User: My target is a DUF4085 domain-containing protein from Bacillus. What is its binding site like?

Target sequence: MLEWTVDYEKRMNDLEQAYIENYNSIKERLAQNVVQLHEYSLHDSVVKSVERRSEDTLIITLDCSGTFSEFDKLQVTFTGVTKCSIPENFEGAWWLCHEIDLAEDGFELGVLFDCPFREVTICAADVLLEKM

Starting minibinder: PPEYKSPEEIQKAKEALEEVLEEEEDEEVREALEDLLEVMEEAIENGVDEEALLAAIRKLVRKETRASFKKGAPPPGGRAYALRFNYYYDTIVN

Predicted complex (target, then binder):
Amino acid sequence: MLEWTVDYEKRMNDLEQAYIENYNSIKERLAQNVVQLHEYSLHDSVVKSVERRSEDTLIITLDCSGTFSEFDKLQVTFTGVTKCSIPENFEGAWWLCHEIDLAEDGFELGVLFDCPFREVTICAADVLLEKM
Amino acid sequence: PPEYKSPEEIQKAKEALEEVLEEEEDEEVREALEDLLEVMEEAIENGVDEEALLAAIRKLVRKETRASFKKGAPPPGGRAYALRFNYYYDTIVN
């Protein structure tokens, strides 16, 4: 067996624990909807559409039918957007996982996608989550 | 090009993953492992196809994450997810 299991598992667990500790340290300063976004897994959700409605409003519609979620779609509306690194033509990308941190004027969302394999960053003041 | 793993190194990793497959109970993870092993065998015979190996590794990590979620584990953070991907990459590809 490769030597990768013992040391690798410890490093993975340490990273997960570090994220959890950081998140718990900032959770009470996050808006309630941002906390809810953290609690959704969204793993294997697929981007159906990305709409930049204005300079500071971004809407991502996710197909969640392939996930363990109770809803078939989630519309995620970011308000007060100050940073967005979503590429053009991002429909079809697979949401793998996400992390939330504080930002100066709200929160920072980091999402790792597949198809394409890419990390996307969104900084915003707040978020609205609409199940469908 | 980057220095890829030799066929002997890939064979060693393949043998370790075959042992993992024997113990894996989740059918989706088993299927992803079998797919990765097949791409690894092709790499041993025909040279490293980095895109094919990366695709198989991404599939495996995705299925492993899904299997954990089925068992009630919380969603992983992005850094832990990336570490799992990079570990397979460093062991198999480069």
């Amino acid at each position: 067996m490769l030597e990768w299991t013992v040391d690798y598992e410890k490093r993975m667990n340490d990273l997960e624990q570090a994220y959890i500790e950081n998140y718990n340290s900032i959770k009470e300063r996050l808006a309630q909807n941002v906390v809810q976004l953290h609690e959704y897994s969204l793993h294997d959700s697929v981007v159906k559409s990305v709409e930049r409605r204005s300079e500071d409003t971004l809407i991502i519609t996710l197909d969640c039918s392939g996930t363990f979620s109770e809803f078939d779609k989630l519309q995620v509306t970011f308000t007060g957007v100050t940073k967005c690194s979503i590429p053009e033509n991002f429909e079809g990308a697979w949401w793998l996982c996400h992390e939330i941190d504080l930002a100066e004027d709200g929160f920072e969302l980091g999402v790792l996608f597949d198809c394409p394999f890419r990390e996307v960053t969104i900084c915003a003041a707040d978020v609205l989550l609409e199940k469908m | 090009p980057p220095e890829y793993k030799s066929p002997e190194e890939i064979q060693k990793a393949k043998e370790a993953l075959e042992e993992v497959l024997e113990e894996e109970e989740d059918e989706e993870v088993r299927e992803a492992l079998e797919d990765l092993l097949e791409v690894m065998e092709e790499a041993i015979e025909n040279g490293v196809d980095e895109e094919a190996l990366l695709a198989a590794i991404r599939k495996l990590v995705r299925k492993e994450t899904r299997a954990s979620f089925k068992k009630g584990a919380p969603p992983p953070g992005g850094r832990a997810y990336a570490l799992r991907f990079n570990y397979y990459y460093d062991t198999i590809v480069n």

Expert: The target offers a helix bearing Trp4, Tyr8 and Leu15, strands bearing acidic Asp44, Glu99 and Asp114, and loops bearing His43, Phe68 and Phe117. All structures and binding effects here are computed and would need checking by experiment. Each round alters the baseline, the best binder so far; substituted residues are the binder's, and their contact partners are the target's.

User: Arginine 62 forms a salt bridge with Asp44, makes a backbone hydrogen bond to His43 and touches Leu96. Changing arginine 62 to glycine would impair recognition. True?

Expert: True, predicted recognition is impaired. No reliable bound arrangement emerges, plausibly because glycine gives up the charge pair and loosens the helix.

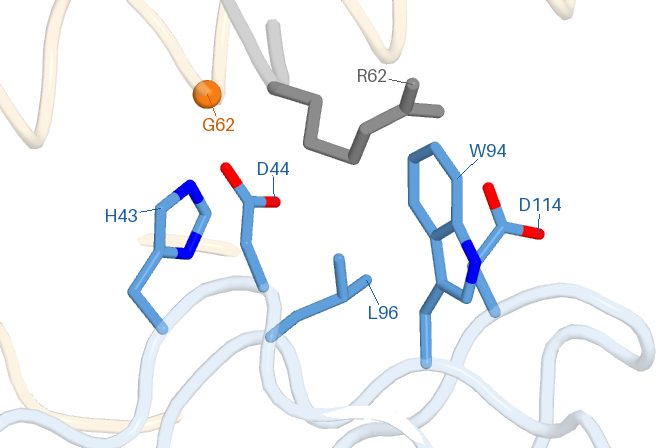
Arginine 62 to glycine near His43, Asp44 and Leu96, with the old side chain gray, the new orange and target residues blue. Each close-up shows one of several predicted models, with close polar atoms joined by dashes; the text goes by what most predictions agree on, which may be fewer bonds.

User: Arginine 58 pairs with Asp114 and touches Phe117, while lysine 70 rests on Phe68. What would you expect from arginine 58 to valine plus lysine 70 to alanine?

Expert: Probably weaker binding. The binder cannot be placed confidently. Losing the salt bridge may matter, but the two effects cannot be separated.

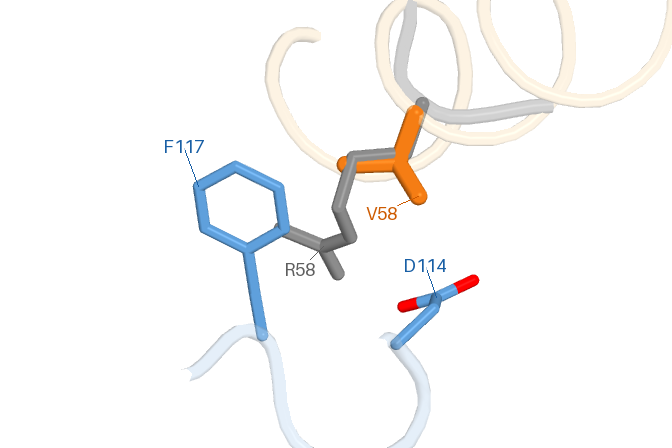
Arginine 58 to valine near target Asp114 and Phe117.

User: Phenylalanine 69 lies against Ser41 and Phe68. True or false: phenylalanine 69 to leucine makes a weaker binder.

Expert: False, it is predicted to be stronger, and becomes the baseline. Leu69 meets His43 and Phe68, suggesting that a smaller, branched hydrophobe fits better between those rings.

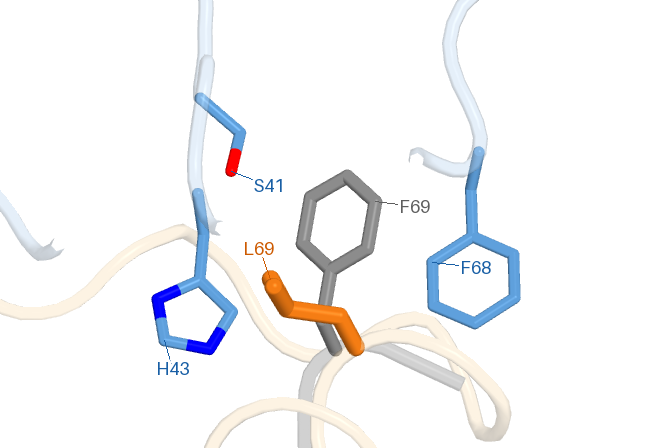
Phenylalanine 69 to leucine near target Ser41, His43 and Phe68.

User: Lysine 70 touches Phe68, and loop proline 76 grazes Glu16, Cys97 and His98. Would I regret ordering lysine 70 to valine with proline 76 to arginine?

Expert: Probably; predicted binding gets far worse, with no dependable placement. Valine may suit the helix poorly, or the loop may need proline's rigidity, but neither substitution is tested alone.

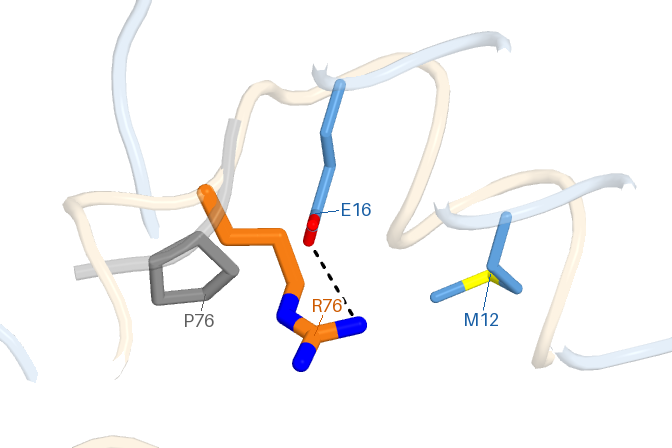
Proline 76 to arginine near target Met12 and Glu16.

User: Glycine 78 starts the binder's fourth helix and makes a backbone hydrogen bond to Glu99. Glycine 78 to tyrosine would impair recognition. True?

Expert: Not true; modelled recognition stays about steady, so the baseline stands. Tyr78 keeps the bond and packs against Cys97, Glu99, Gly110 and Glu119. The cost of accommodating its ring may offset those contacts.

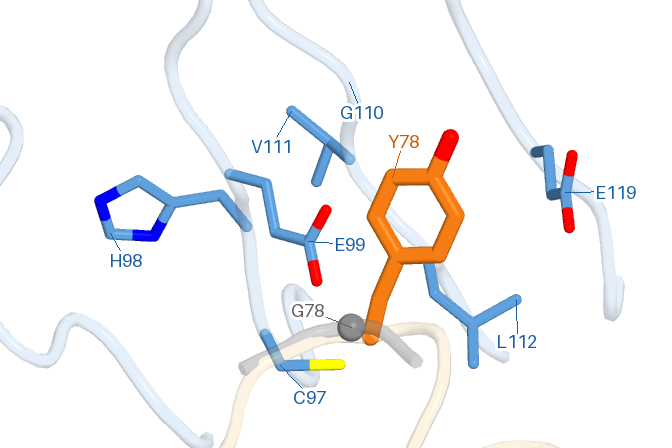
Glycine 78 to tyrosine near target Cys97, Glu99, Gly110 and Glu119.

User: Further along that helix, tyrosine 87 lies against Trp4 and Tyr8. What would tyrosine 87 to phenylalanine do to binding?

Expert: Next to nothing is expected, and it is not kept. Phe87 touches the same rings, so the hydroxyl seems dispensable.

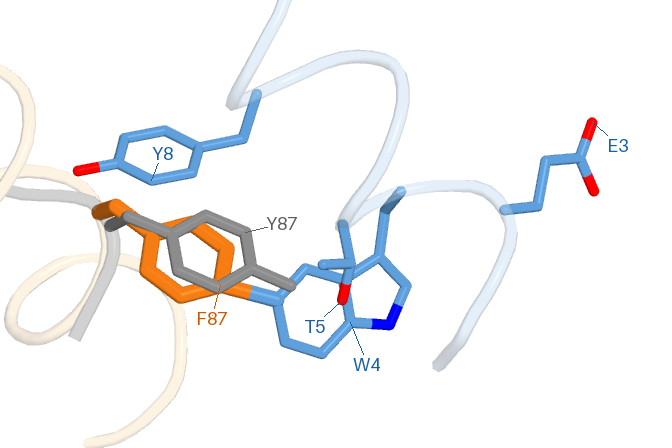
Tyrosine 87 to phenylalanine near target Trp4 and Tyr8.

User: Alanine 16, in the first helix, only brushes Met1. True or false: alanine 16 to histidine weakens binding.

Expert: False; computed binding barely shifts, and alanine stays. His16 reaches Leu2 and Trp4, and binder Thr91 also meets Trp4, but these contacts bring no evident benefit.

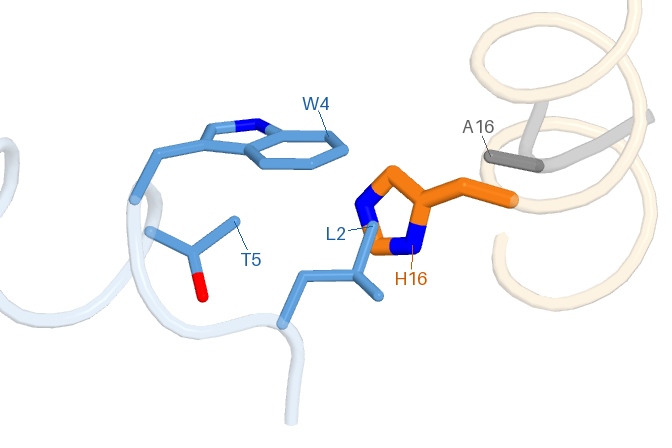
Alanine 16 to histidine near target Leu2 and Trp4.

User: Back to glycine 78 and its backbone bond to Glu99. Is glycine 78 to valine something I'd regret ordering?

Expert: No, predicted binding improves greatly, and valine joins the baseline. Val78 retains the bond and nestles against Cys97, His98 and Glu99. Since tyrosine adds contacts without helping, a compact fit against this strand is the likely advantage.

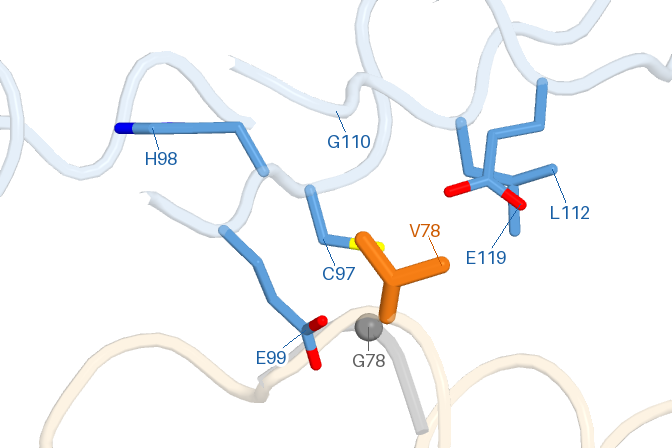
Glycine 78 to valine near target Cys97, His98 and Glu99.

User: Tyrosine 87 still rests on Trp4 and Tyr8. Tyrosine 87 to methionine would impair recognition. True?

Expert: Not true; recognition is predicted to improve, and methionine is carried forward. Met87 keeps both partners and adds Thr5. Its flexible chain may follow the target helix better than either aromatic ring does.

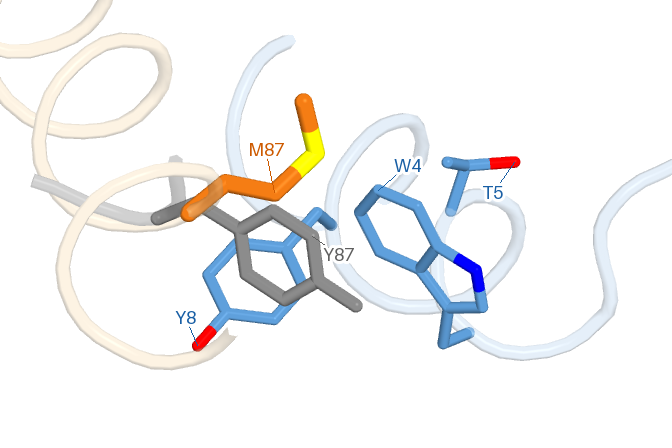
Tyrosine 87 to methionine near target Trp4, Thr5 and Tyr8.

User: Threonine 65, in the third helix, leans on His43. What do you expect from threonine 65 to glycine?

Expert: Probably weaker binding. Gly65 scarcely reaches His43, and binder Arg62 stops packing against it too. Threonine seems to help enclose that histidine.

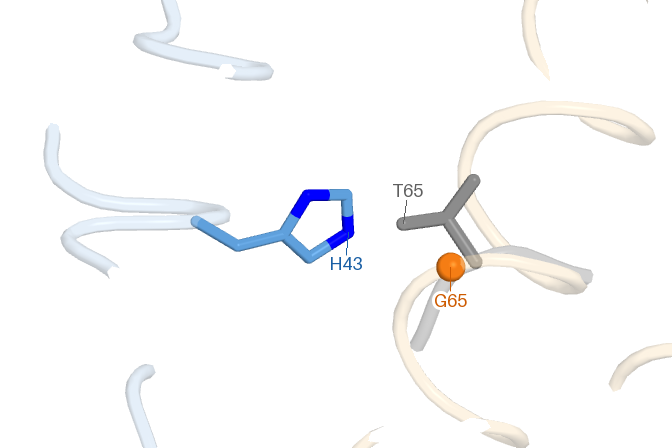
Threonine 65 to glycine near target His43.

User: Arginine 79 touches Leu15 and makes a backbone hydrogen bond to Glu99. True or false: arginine 79 to leucine makes a weaker binder.

Expert: True, in the prediction. Leu79 still touches Leu15, but the bond disappears. Losing it, along with a positive charge near Glu99, may explain the decline.

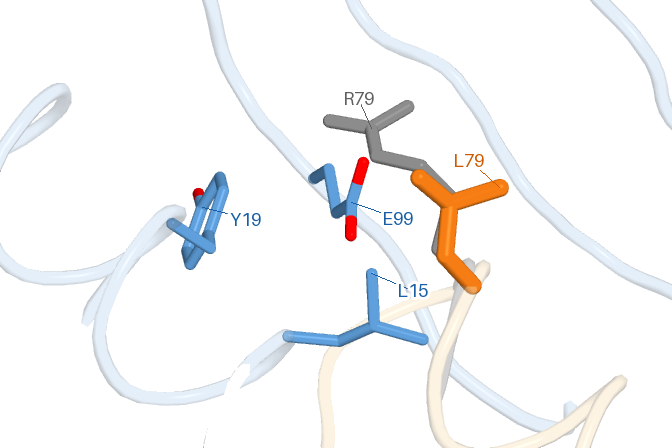
Arginine 79 to leucine near target Leu15 and Glu99.

User: Proline 75 sits in the loop against Ser41. Would I regret proline 75 to serine?

Expert: Not really; predicted binding is essentially unchanged, and the baseline keeps proline. Ser75 adds a hydrogen bond to Ser41, which perhaps only replaces bonds to water.

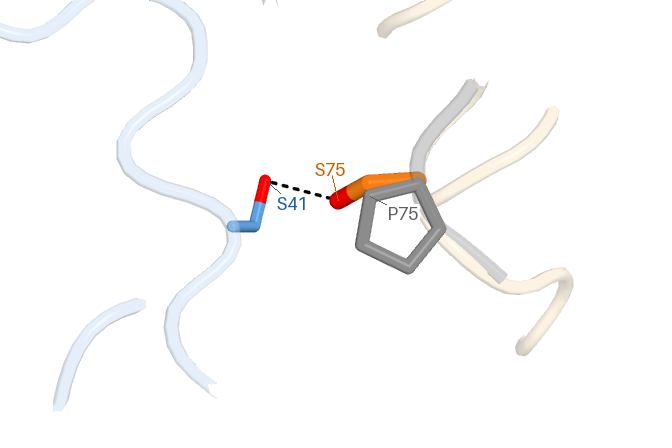
Proline 75 to serine near target Ser41.

User: Alanine 80 touches Glu16, while tyrosine 88 has no consistent partner. Alanine 80 to histidine with tyrosine 88 to valine would impair recognition. True?

Expert: True, modelled recognition suffers. His80 meets Met12 instead, and Val88 has no stable contact. Binder Gly77 loses its backbone bond to Glu16, and binder Phe85 leaves Phe117. Histidine may crowd the interface, though either substitution could be responsible.

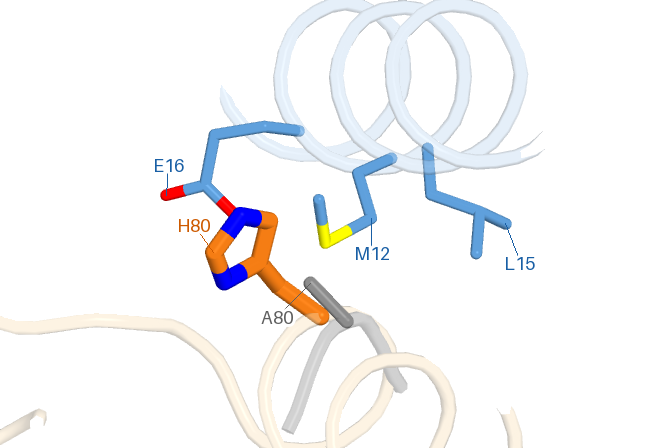
Alanine 80 to histidine near target Met12, Leu15 and Glu16.

User: Arginine 66 pairs with Asp44, hydrogen-bonds to the backbone of target Gly66 and touches Phe68. What would arginine 66 to valine do?

Expert: It is expected to weaken binding. Val66 only skims His43, Asp44 and Phe68. Short and uncharged, it apparently replaces none of arginine's roles.

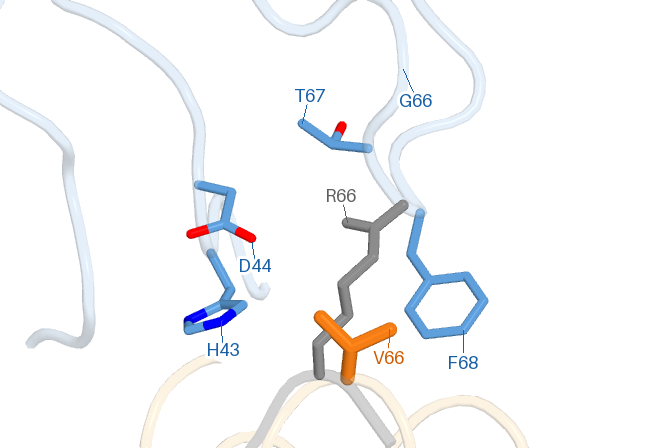
Arginine 66 to valine near target Asp44, Gly66 and Phe68.

User: Leucine 69 sits against His43 and Phe68. True or false: leucine 69 to glycine makes a weaker binder.

Expert: True, it is computed to be weaker. Gly69 hardly reaches Phe68. This position seems to need hydrophobic bulk, with leucine fitting better than phenylalanine.

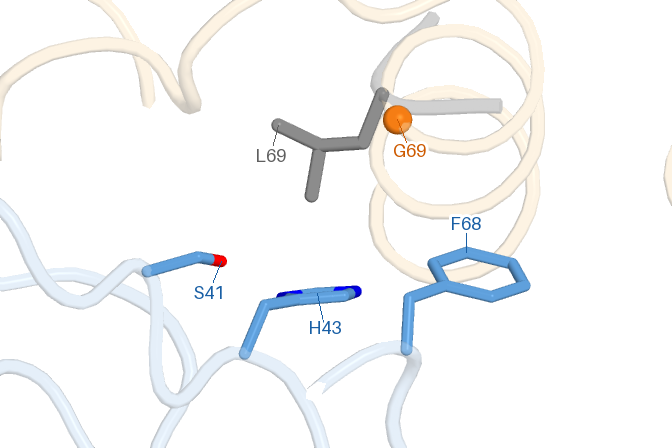
Leucine 69 to glycine near target His43 and Phe68.

User: Given arginine 79's contact with Leu15 and backbone bond to Glu99, would I regret arginine 79 to proline?

Expert: Probably; predicted binding gets worse. Pro79 touches Leu15 and Glu99 but has no amide hydrogen to donate. As with leucine, both the bond and the charge are gone, and either loss could matter.

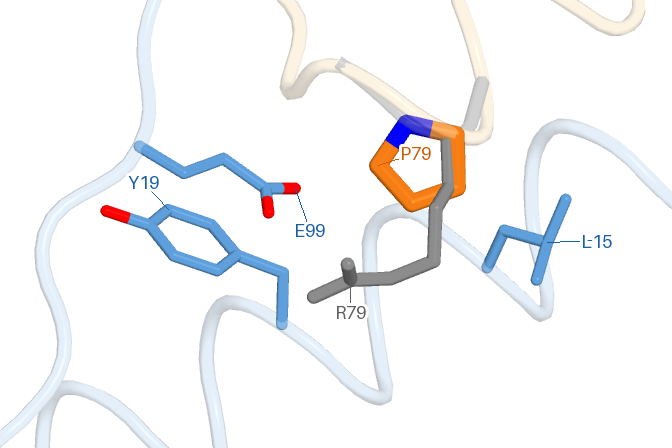
Arginine 79 to proline near target Leu15 and Glu99.

User: In the fourth helix, phenylalanine 85 touches Phe117 and threonine 91 touches Trp4. What do you expect from phenylalanine 85 to isoleucine plus threonine 91 to leucine?

Expert: Stronger binding is predicted, so both enter the baseline. Each keeps its partner, and binder Asp90 gains contact with Tyr8. Aliphatic side chains may fit these rings better, but the credit belongs to the pair.

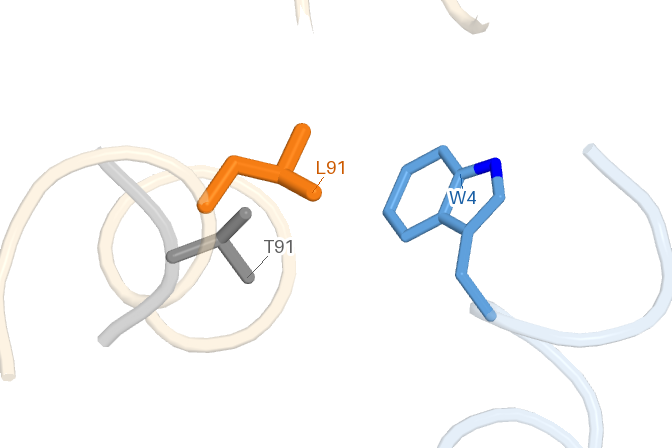
Threonine 91 to leucine near target Trp4.

User: Leucine 17 touches Trp4, and arginine 58 pairs with Asp114 beside Phe117. Leucine 17 to lysine with arginine 58 to glutamate would impair recognition. True?

Expert: True, predicted recognition is impaired. Lys17 has no lasting contact, and Glu58, though still against Phe117, puts negative charge beside Asp114. Repulsion and lost packing around Trp4 may both contribute.

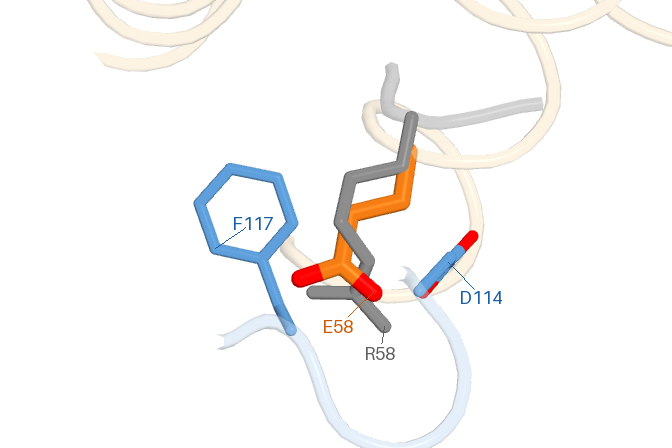
Arginine 58 to glutamate near target Asp114 and Phe117.

User: Which design comes out best overall?

Expert: The one combining phenylalanine 69 to leucine, glycine 78 to valine, phenylalanine 85 to isoleucine, tyrosine 87 to methionine and threonine 91 to leucine. It is predicted to bind far better than the start, with a confidently modelled interface.

Final sequence: PPEYKSPEEIQKAKEALEEVLEEEEDEEVREALEDLLEVMEEAIENGVDEEALLAAIRKLVRKETRASLKKGAPPPGVRAYALRINMYYDLIVN

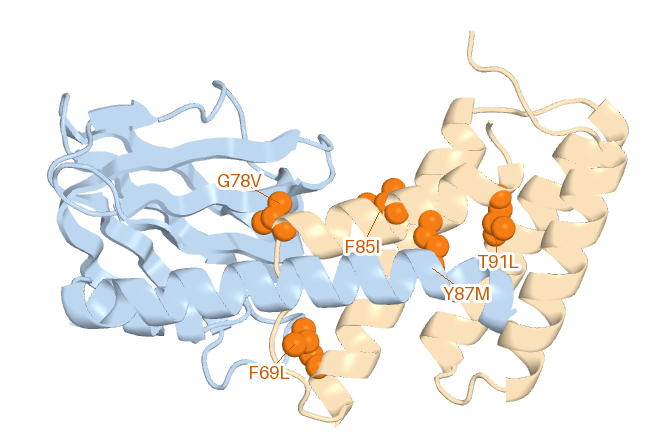
The whole final complex, with the target pale blue, the binder pale orange and side chains that differ from the start as orange spheres.

User: So what does this target want from a binder?

Expert: The predictions favor arginines facing its acids: Arg62 and Arg66 at Asp44, Arg79 with its backbone bond to Glu99, and probably Arg58 at Asp114, although that position changes only in paired substitutions.

They also favor nonaromatic hydrophobic side chains at several positions: Leu69 against His43 and Phe68, Met87 along Trp4, Thr5 and Tyr8, Ile85 and Leu91 together against Phe117 and Trp4, and especially compact Val78 on the strand from Cys97 to Glu99.

They argue against glycine at binder positions 62, 65 and 69, against losing the backbone bond at 79 and, more tentatively, against negative charge near Asp114 or bulky replacements for Pro76 and Ala80. Extra contacts alone, as with Tyr78, His16 or Ser75, bring no predicted gain.